A minibinder against histidinol-phosphatase

A histidine on a helix of histidinol-phosphatase marked the binding site, offering both a ring to pack against and nitrogens for hydrogen bonding. Around it lay valines, glycines and acidic side chains. All structures and binding outcomes described here came from computation, and none was measured.

Target sequence: MQLAIFDLDNTLIGGDSDHAWGEFLVQHEHVDGERYRSANDRFYQDYQRGELDIFAYLEFALEPLAQLSRGQLNNLHREFMQEVVSEIWLPRAEELISRHRRQGHHIMIITATNRFVVEPIAERLGVDSLLATEPEEVEGRFTGKVVGHPCYQGGKVVRLHQWLEQNPGFAGDEKWFYSDSINDLPLLQEVDHPVAVDPCPRLQAEAEKRGWPIISLRD

Starting minibinder, 63 residues: MTDEEVVDLALELAEDFGPVVKLPDGQRAVIDQSPDPDTVDLFVLSADPRRPAPLSFLRARRR

Folding the sequences together gives this model.
Amino acid sequence: MQLAIFDLDNTLIGGDSDHAWGEFLVQHEHVDGERYRSANDRFYQDYQRGELDIFAYLEFALEPLAQLSRGQLNNLHREFMQEVVSEIWLPRAEELISRHRRQGHHIMIITATNRFVVEPIAERLGVDSLLATEPEEVEGRFTGKVVGHPCYQGGKVVRLHQWLEQNPGFAGDEKWFYSDSINDLPLLQEVDHPVAVDPCPRLQAEAEKRGWPIISLRD
Amino acid sequence: MTDEEVVDLALELAEDFGPVVKLPDGQRAVIDQSPDPDTVDLFVLSADPRRPAPLSFLRARRR
């Protein structure tokens, strides 16, 4: 069975859910306002440059999850879906996923953003599997730590390899990967059908050089 | 080849070819950040992505 693999942020949705979640927490006064916003923005700029310290970022991003109960977090995330994610929803992303599903492809999201933030988005998109950065949870509460390897840059190649070991029926068949970001170049180079989606300037240049299709899911 | 020699070679290759490189025995190596900025993580994957085998993991000091 073929895999249709998608990055989420700035690919299937019109924004970065991880950065937007941080901003949401600032606006709803769940973190120290301007200091948190400044750090959140600096990490996002590092990400855009392909220079993110993923472990420093995860320490920053997961710390607020440890301060709240799962009930509180679930309520906040419901509001986040209604107020933020709704505004960056892309109908063309749903159409692309539907096209692959009609061809009998397994629909996978692979994302550096942690599972707490992205799982409800992936569920609404109706994907078959989600490979995300895994926040540690002990007795129903997030600890602020990550489990396993972050699903970022080369870590996406590692995480997909581990998934294929456990799902060998997909290993021998063709794979598609859709992404907007130069950070995903390691996995884009590994698949049969790499596709640049609304790419950043560096990924656009690489896609042109390599002859990869460039598409838009935005108007 | 010792683990240190594999890491040194993978880092040299990554300078020219990016964070996923092909080793002399045909295996693939993925160079990744580690929690300690003075170290790197190296994952050695099967040569054929269509025949995944258990990966090996090394953490080594940056040179």

The binder's strands lay across the target helix bearing that histidine, H161, with loops reaching out to either side. Each candidate was made by mutating the parent sequence, the best binder so far, and was compared with it.

1. The first candidate combined S34V and A53S. Binder S34 had grazed target F55, and the A53 backbone had hydrogen-bonded to target H161. The pair was predicted to impair binding severely. The backbone bond survived and V34 still made only glancing contact, but binder P52 lost its packing on target E165. These small shifts hardly explained so large an effect.

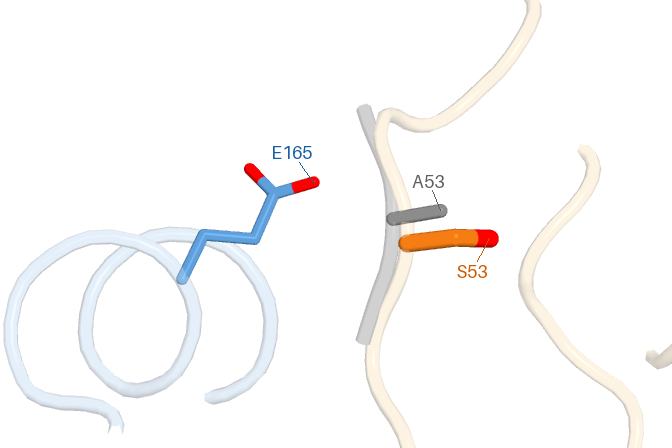
A53S near target E165, with the old side chain in gray, the new one in orange and the target in blue. Throughout, dashed lines are the polar contacts of just the one model drawn; the text goes by what most predictions agree on, which may be fewer bonds.

2. F43Y, R50Q, P52A and A53I came together. F43 had packed on target H149 and V158, R50 had formed a salt bridge with target D192, P52 had rested on target L164, E165 and A171, and A53 had bonded to target H161. Affinity was expected to fall sharply. The binder could not be placed reliably, and no single mutation could be blamed.

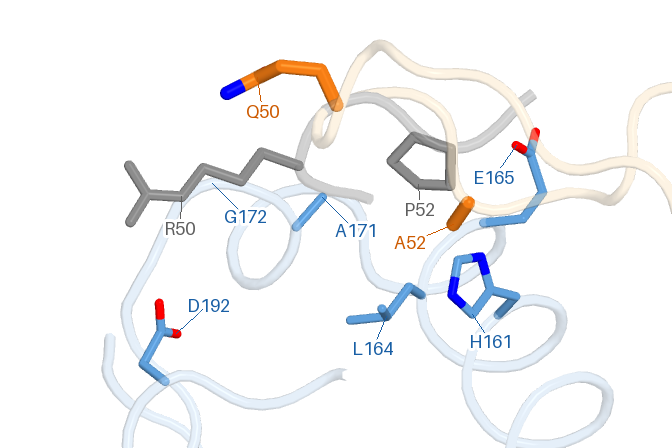
P52A and R50Q with target H161, L164, E165, A171, G172 and D192.

3. R28N replaced an arginine that lay against target E190 and paired with its charge. The mutation was predicted to diminish binding. Asparagine hydrogen-bonded to E190, but the salt bridge vanished, as did the one between binder R50 and target D192. A short, neutral amide was probably a poor substitute for a cation beside this acidic patch.

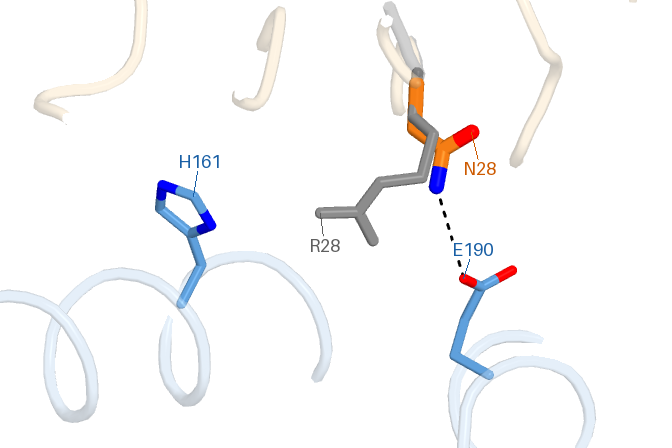
R28N with target H161 and E190.

4. L55F enlarged a leucine that touched target H161 and Q162 and bonded through its backbone to target E165. Predicted binding stayed about the same. The ring settled on target V158 and Q162 while binder P52 gained contact with H161, apparently an even trade.

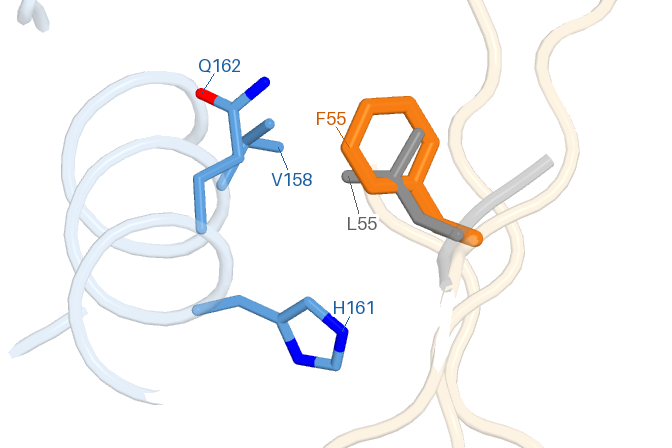
L55F beside target V158, H161 and Q162.

5. This candidate carried V20L, R50L, P52W and P54R. V20 had packed on target P186, R50 on target G172 beside its salt bridge, and P52 on target L164, E165 and A171; P54 had only brushed E165. The set was expected to hurt badly. No dependable binding arrangement emerged. Lost charge or tryptophan's bulk may have contributed, but the effects were inseparable.

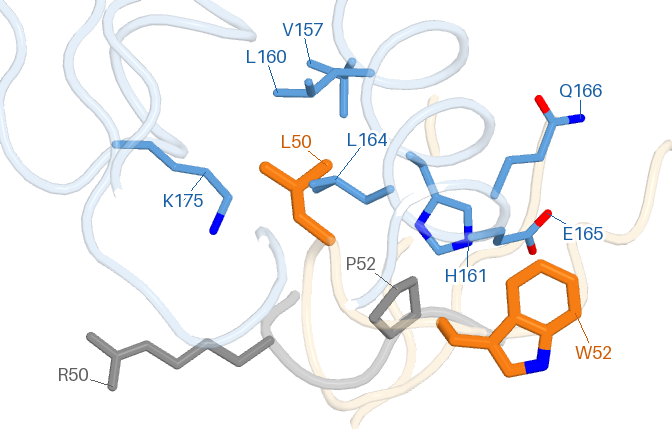
R50L and P52W laid onto the earlier design's pose, near target L160, H161, L164, E165 and K175.

6. Q33R, P35V, F43Y and S56P were combined. Q33 had hydrogen-bonded to the backbone of target L52 and I54 and, like P35, leaned on target F55. F43 had covered target H149 and V158, while S56 had no lasting contact. These mutations were predicted to diminish binding greatly. The modelled complex was too uncertain to show why.

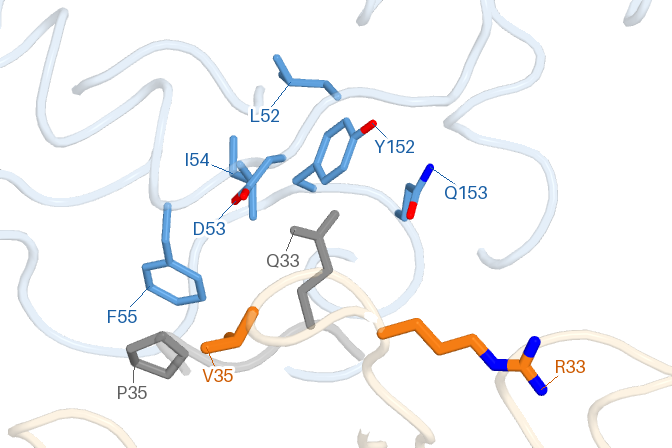
Q33R and P35V with target L52, D53, I54 and F55.

7. L55T put a small polar residue where leucine had met target H161 and Q162. It was expected to reduce affinity. Threonine held no steady contact, and although the surrounding loop gained backbone hydrogen bonds, binder R50 lost target G172 and D192. A larger nonpolar side chain probably helped seat this loop.

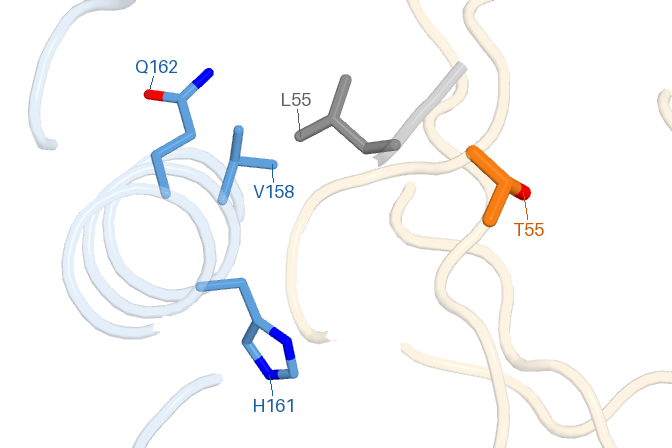
L55T beside target V158, H161 and Q162.

8. A53E added a charge at a residue that had engaged target H161 through its backbone. It was expected neither to help nor to hurt. Glutamate kept that hydrogen bond, which presumably depended little on the side chain.

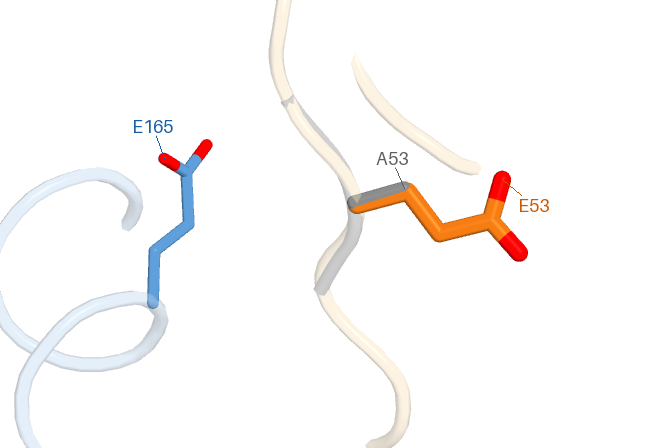
A53E near target E165.

9. A53S was made alone, at the same backbone partner of target H161. Predicted binding was essentially unchanged. That bond remained, though the one from binder L55 to target E165 disappeared. The large loss in the first candidate therefore pointed to S34V, alone or in combination with A53S.

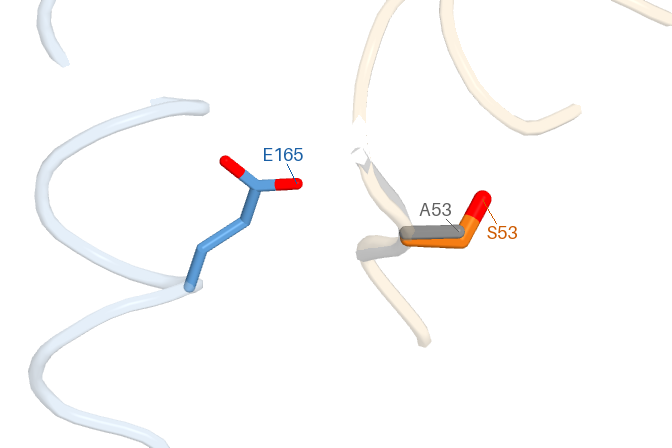
A53S near target E165.

10. R50L removed the arginine that touched target G172 and paired with target D192. The change was predicted to impair binding. Leucine found new packing on target L160, K175, L187, E190 and V191, but binder P52 left target L164, and binder L55 left target Q162 and E165. The added contacts apparently did not repay the lost salt bridge and the disturbed loop.

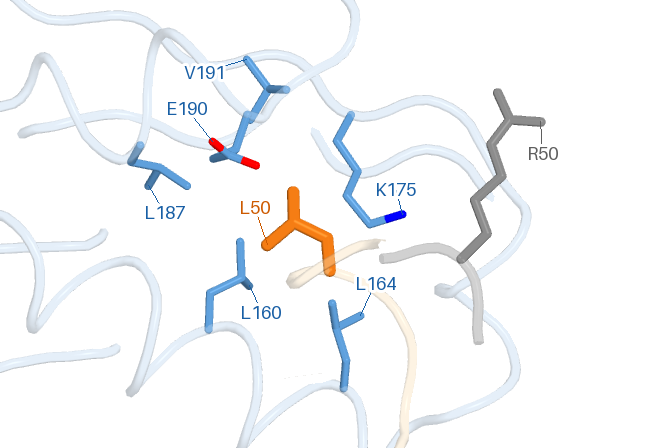
R50L with the old binder laid onto the new pose, near target L160, K175, L187, E190 and V191.

11. A29V altered a strand residue with no persistent target contact. It was predicted to improve binding, and the candidate became the parent sequence. Valine also stayed clear of the target, while binder P52 gained target H161 and binder P19 and V20 lost their packing on target P186. Beta-branched residues favor strands, so valine may have steadied the one carrying binder R28 and V30.

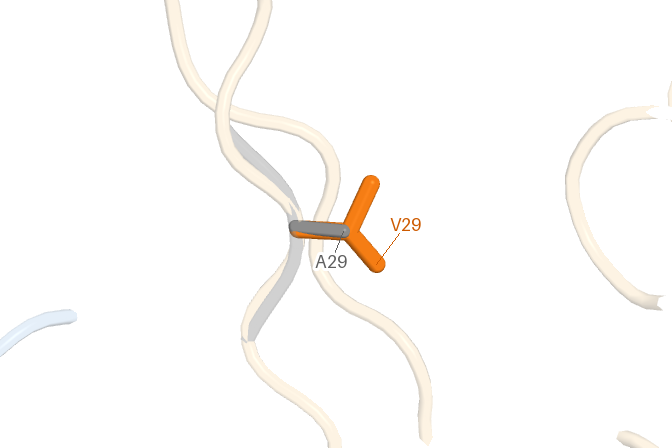
A29V, with no target residue close enough to be drawn.

12. L55I changed the branching of the side chain resting on target H161 and Q162. Expected affinity held level, and the mutation was not kept. Isoleucine reached the same partners, as suited its similar size and nonpolar character.

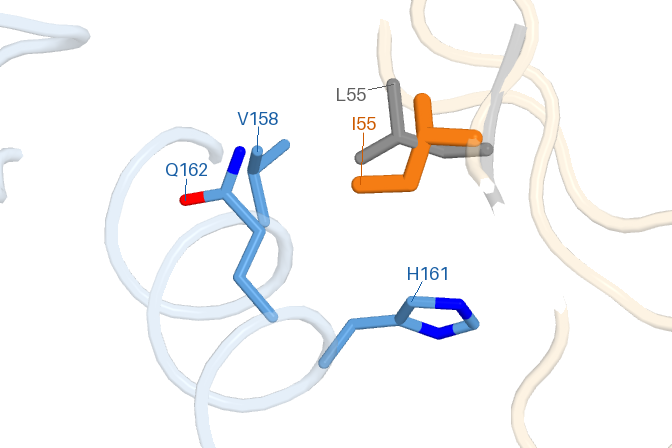
L55I beside target V158, H161 and Q162.

13. V6I, I31V, L55I and S56T were introduced together. Of the old residues, only L55 had steadily touched the target, at H161 and Q162. The combination was expected to enhance affinity, and all four mutations entered the parent sequence. The contacts were unchanged and offered no explanation. Because L55I alone had been neutral, the gain probably involved the others, perhaps through the binder's own packing or strand stability.

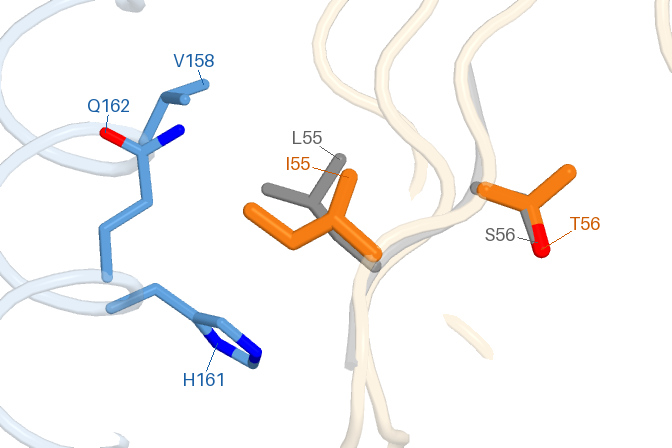
L55I and S56T with target V158, H161 and Q162.

14. D32Y replaced an aspartate that, in this parent sequence, packed on target H149 and hydrogen-bonded to it and to the backbone of target G155. The mutation was expected to hurt. Tyrosine bonded instead to the backbone of target P150 and Y152, while binder Q33 lost its bond to target L52 and its packing on target I54. The compact carboxylate seemed a better partner for H149, and the ring may have displaced Q33.

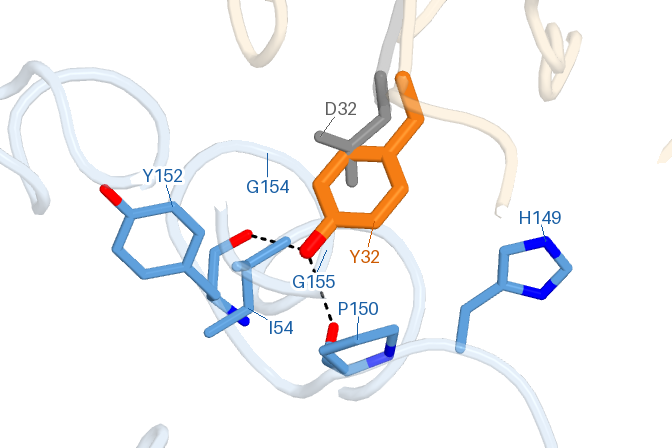
D32Y with target I54, H149, P150, Y152, G154 and G155.

15. F17P changed a loop residue that had no regular partner on the target. No appreciable change in binding was predicted. Proline skimmed target G50, Q153 and R202, and binder V20 gained packing on target V157 and E190, seemingly without net benefit.

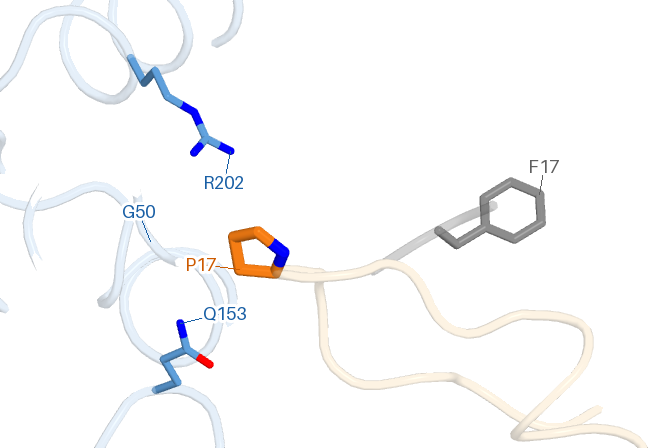
F17P with the old binder laid onto the new pose, near target G50, Q153 and R202.

16. D32N, A53M, P54R and I55V formed the next candidate. D32 had bonded to target H149 and G155, and A53 to target H161; P54 had grazed target E165, and I55 had packed on target H161 and Q162. Together they were predicted to diminish binding. N32 lost the aspartate's hydrogen bonds and V55 lost Q162, although M53 kept its bond and the R54 and V55 backbones reached E165. Either loss could have mattered.

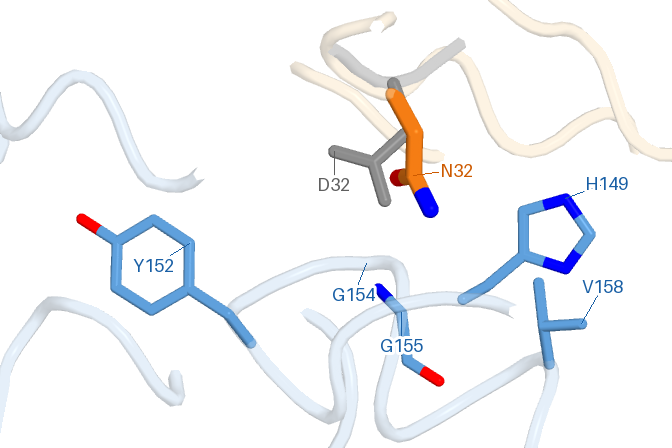
D32N with target H149, Y152, G154, G155 and V158.

17. F17L and P19S flanked binder G18. F17 had lacked steady contact, and P19 had only brushed target P186. The pair was predicted to boost binding and joined the parent sequence. L17 merely grazed target Q153 and S19 had no lasting partner, but G18 gained a backbone-to-backbone hydrogen bond with target G154. Binder V20 also settled on target V157, while binder D32 lost its bond to target G155. The two mutations may have let the main chain approach more closely.

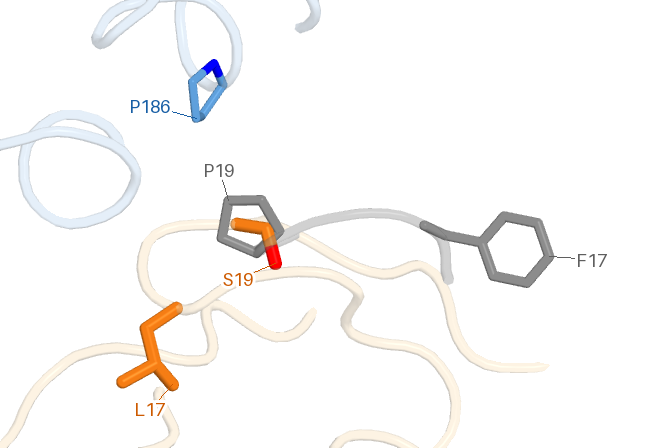
P19S and F17L with target P186.

18. A53D placed a short acid at the residue whose backbone bonded to target H161. Expected affinity scarcely moved, and the parent sequence stood. The bond persisted, and binder I55 gained a backbone bond to target E165. Again, the side chain at binder position 53 appeared to matter little.

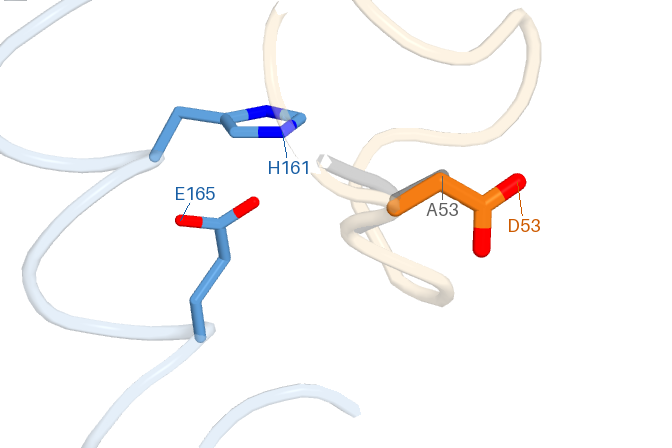
A53D with target H161 and E165.

The best design was candidate 17, carrying V6I, F17L, P19S, A29V, I31V, L55I and S56T. It was predicted to bind far better than the starting minibinder, and its interface was modelled with confidence.

Final sequence: MTDEEIVDLALELAEDLGSVVKLPDGQRVVVDQSPDPDTVDLFVLSADPRRPAPITFLRARRR

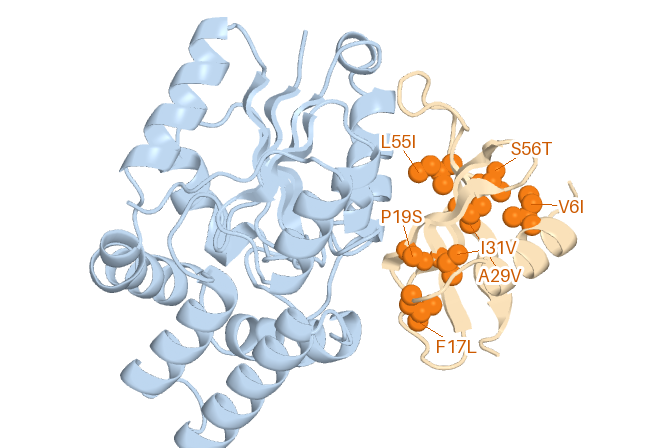
The whole final complex, with the target in pale blue, the binder in pale orange and side chains that differ from the start as orange spheres.

The predictions favored a nonpolar center, with binder V20, V30, F43 and L45 covering target V157, V158 and H161. At one edge they favored arginines at binder positions 28 and 50, paired with target E190 and D192. At the other, binder D32 bonded to target H149, binder Q33 to the backbone of target L52 and I54, and binder P35 rested on target F55. Binder P52 packed around target H161 and L164, and position 55 did best with leucine, isoleucine or phenylalanine. Main-chain hydrogen bonds joined binder G18 to target G154 and binder position 53 to target H161, the latter tolerating alanine, serine or an acid.

The predictions disfavored neutral replacements for either arginine, tyrosine at binder position 32, threonine at 55, probably valine at 34, and changes to several contacting residues at once. Every predicted gain came from a candidate that preserved the main interface chemistry while adjusting residues beside or behind it.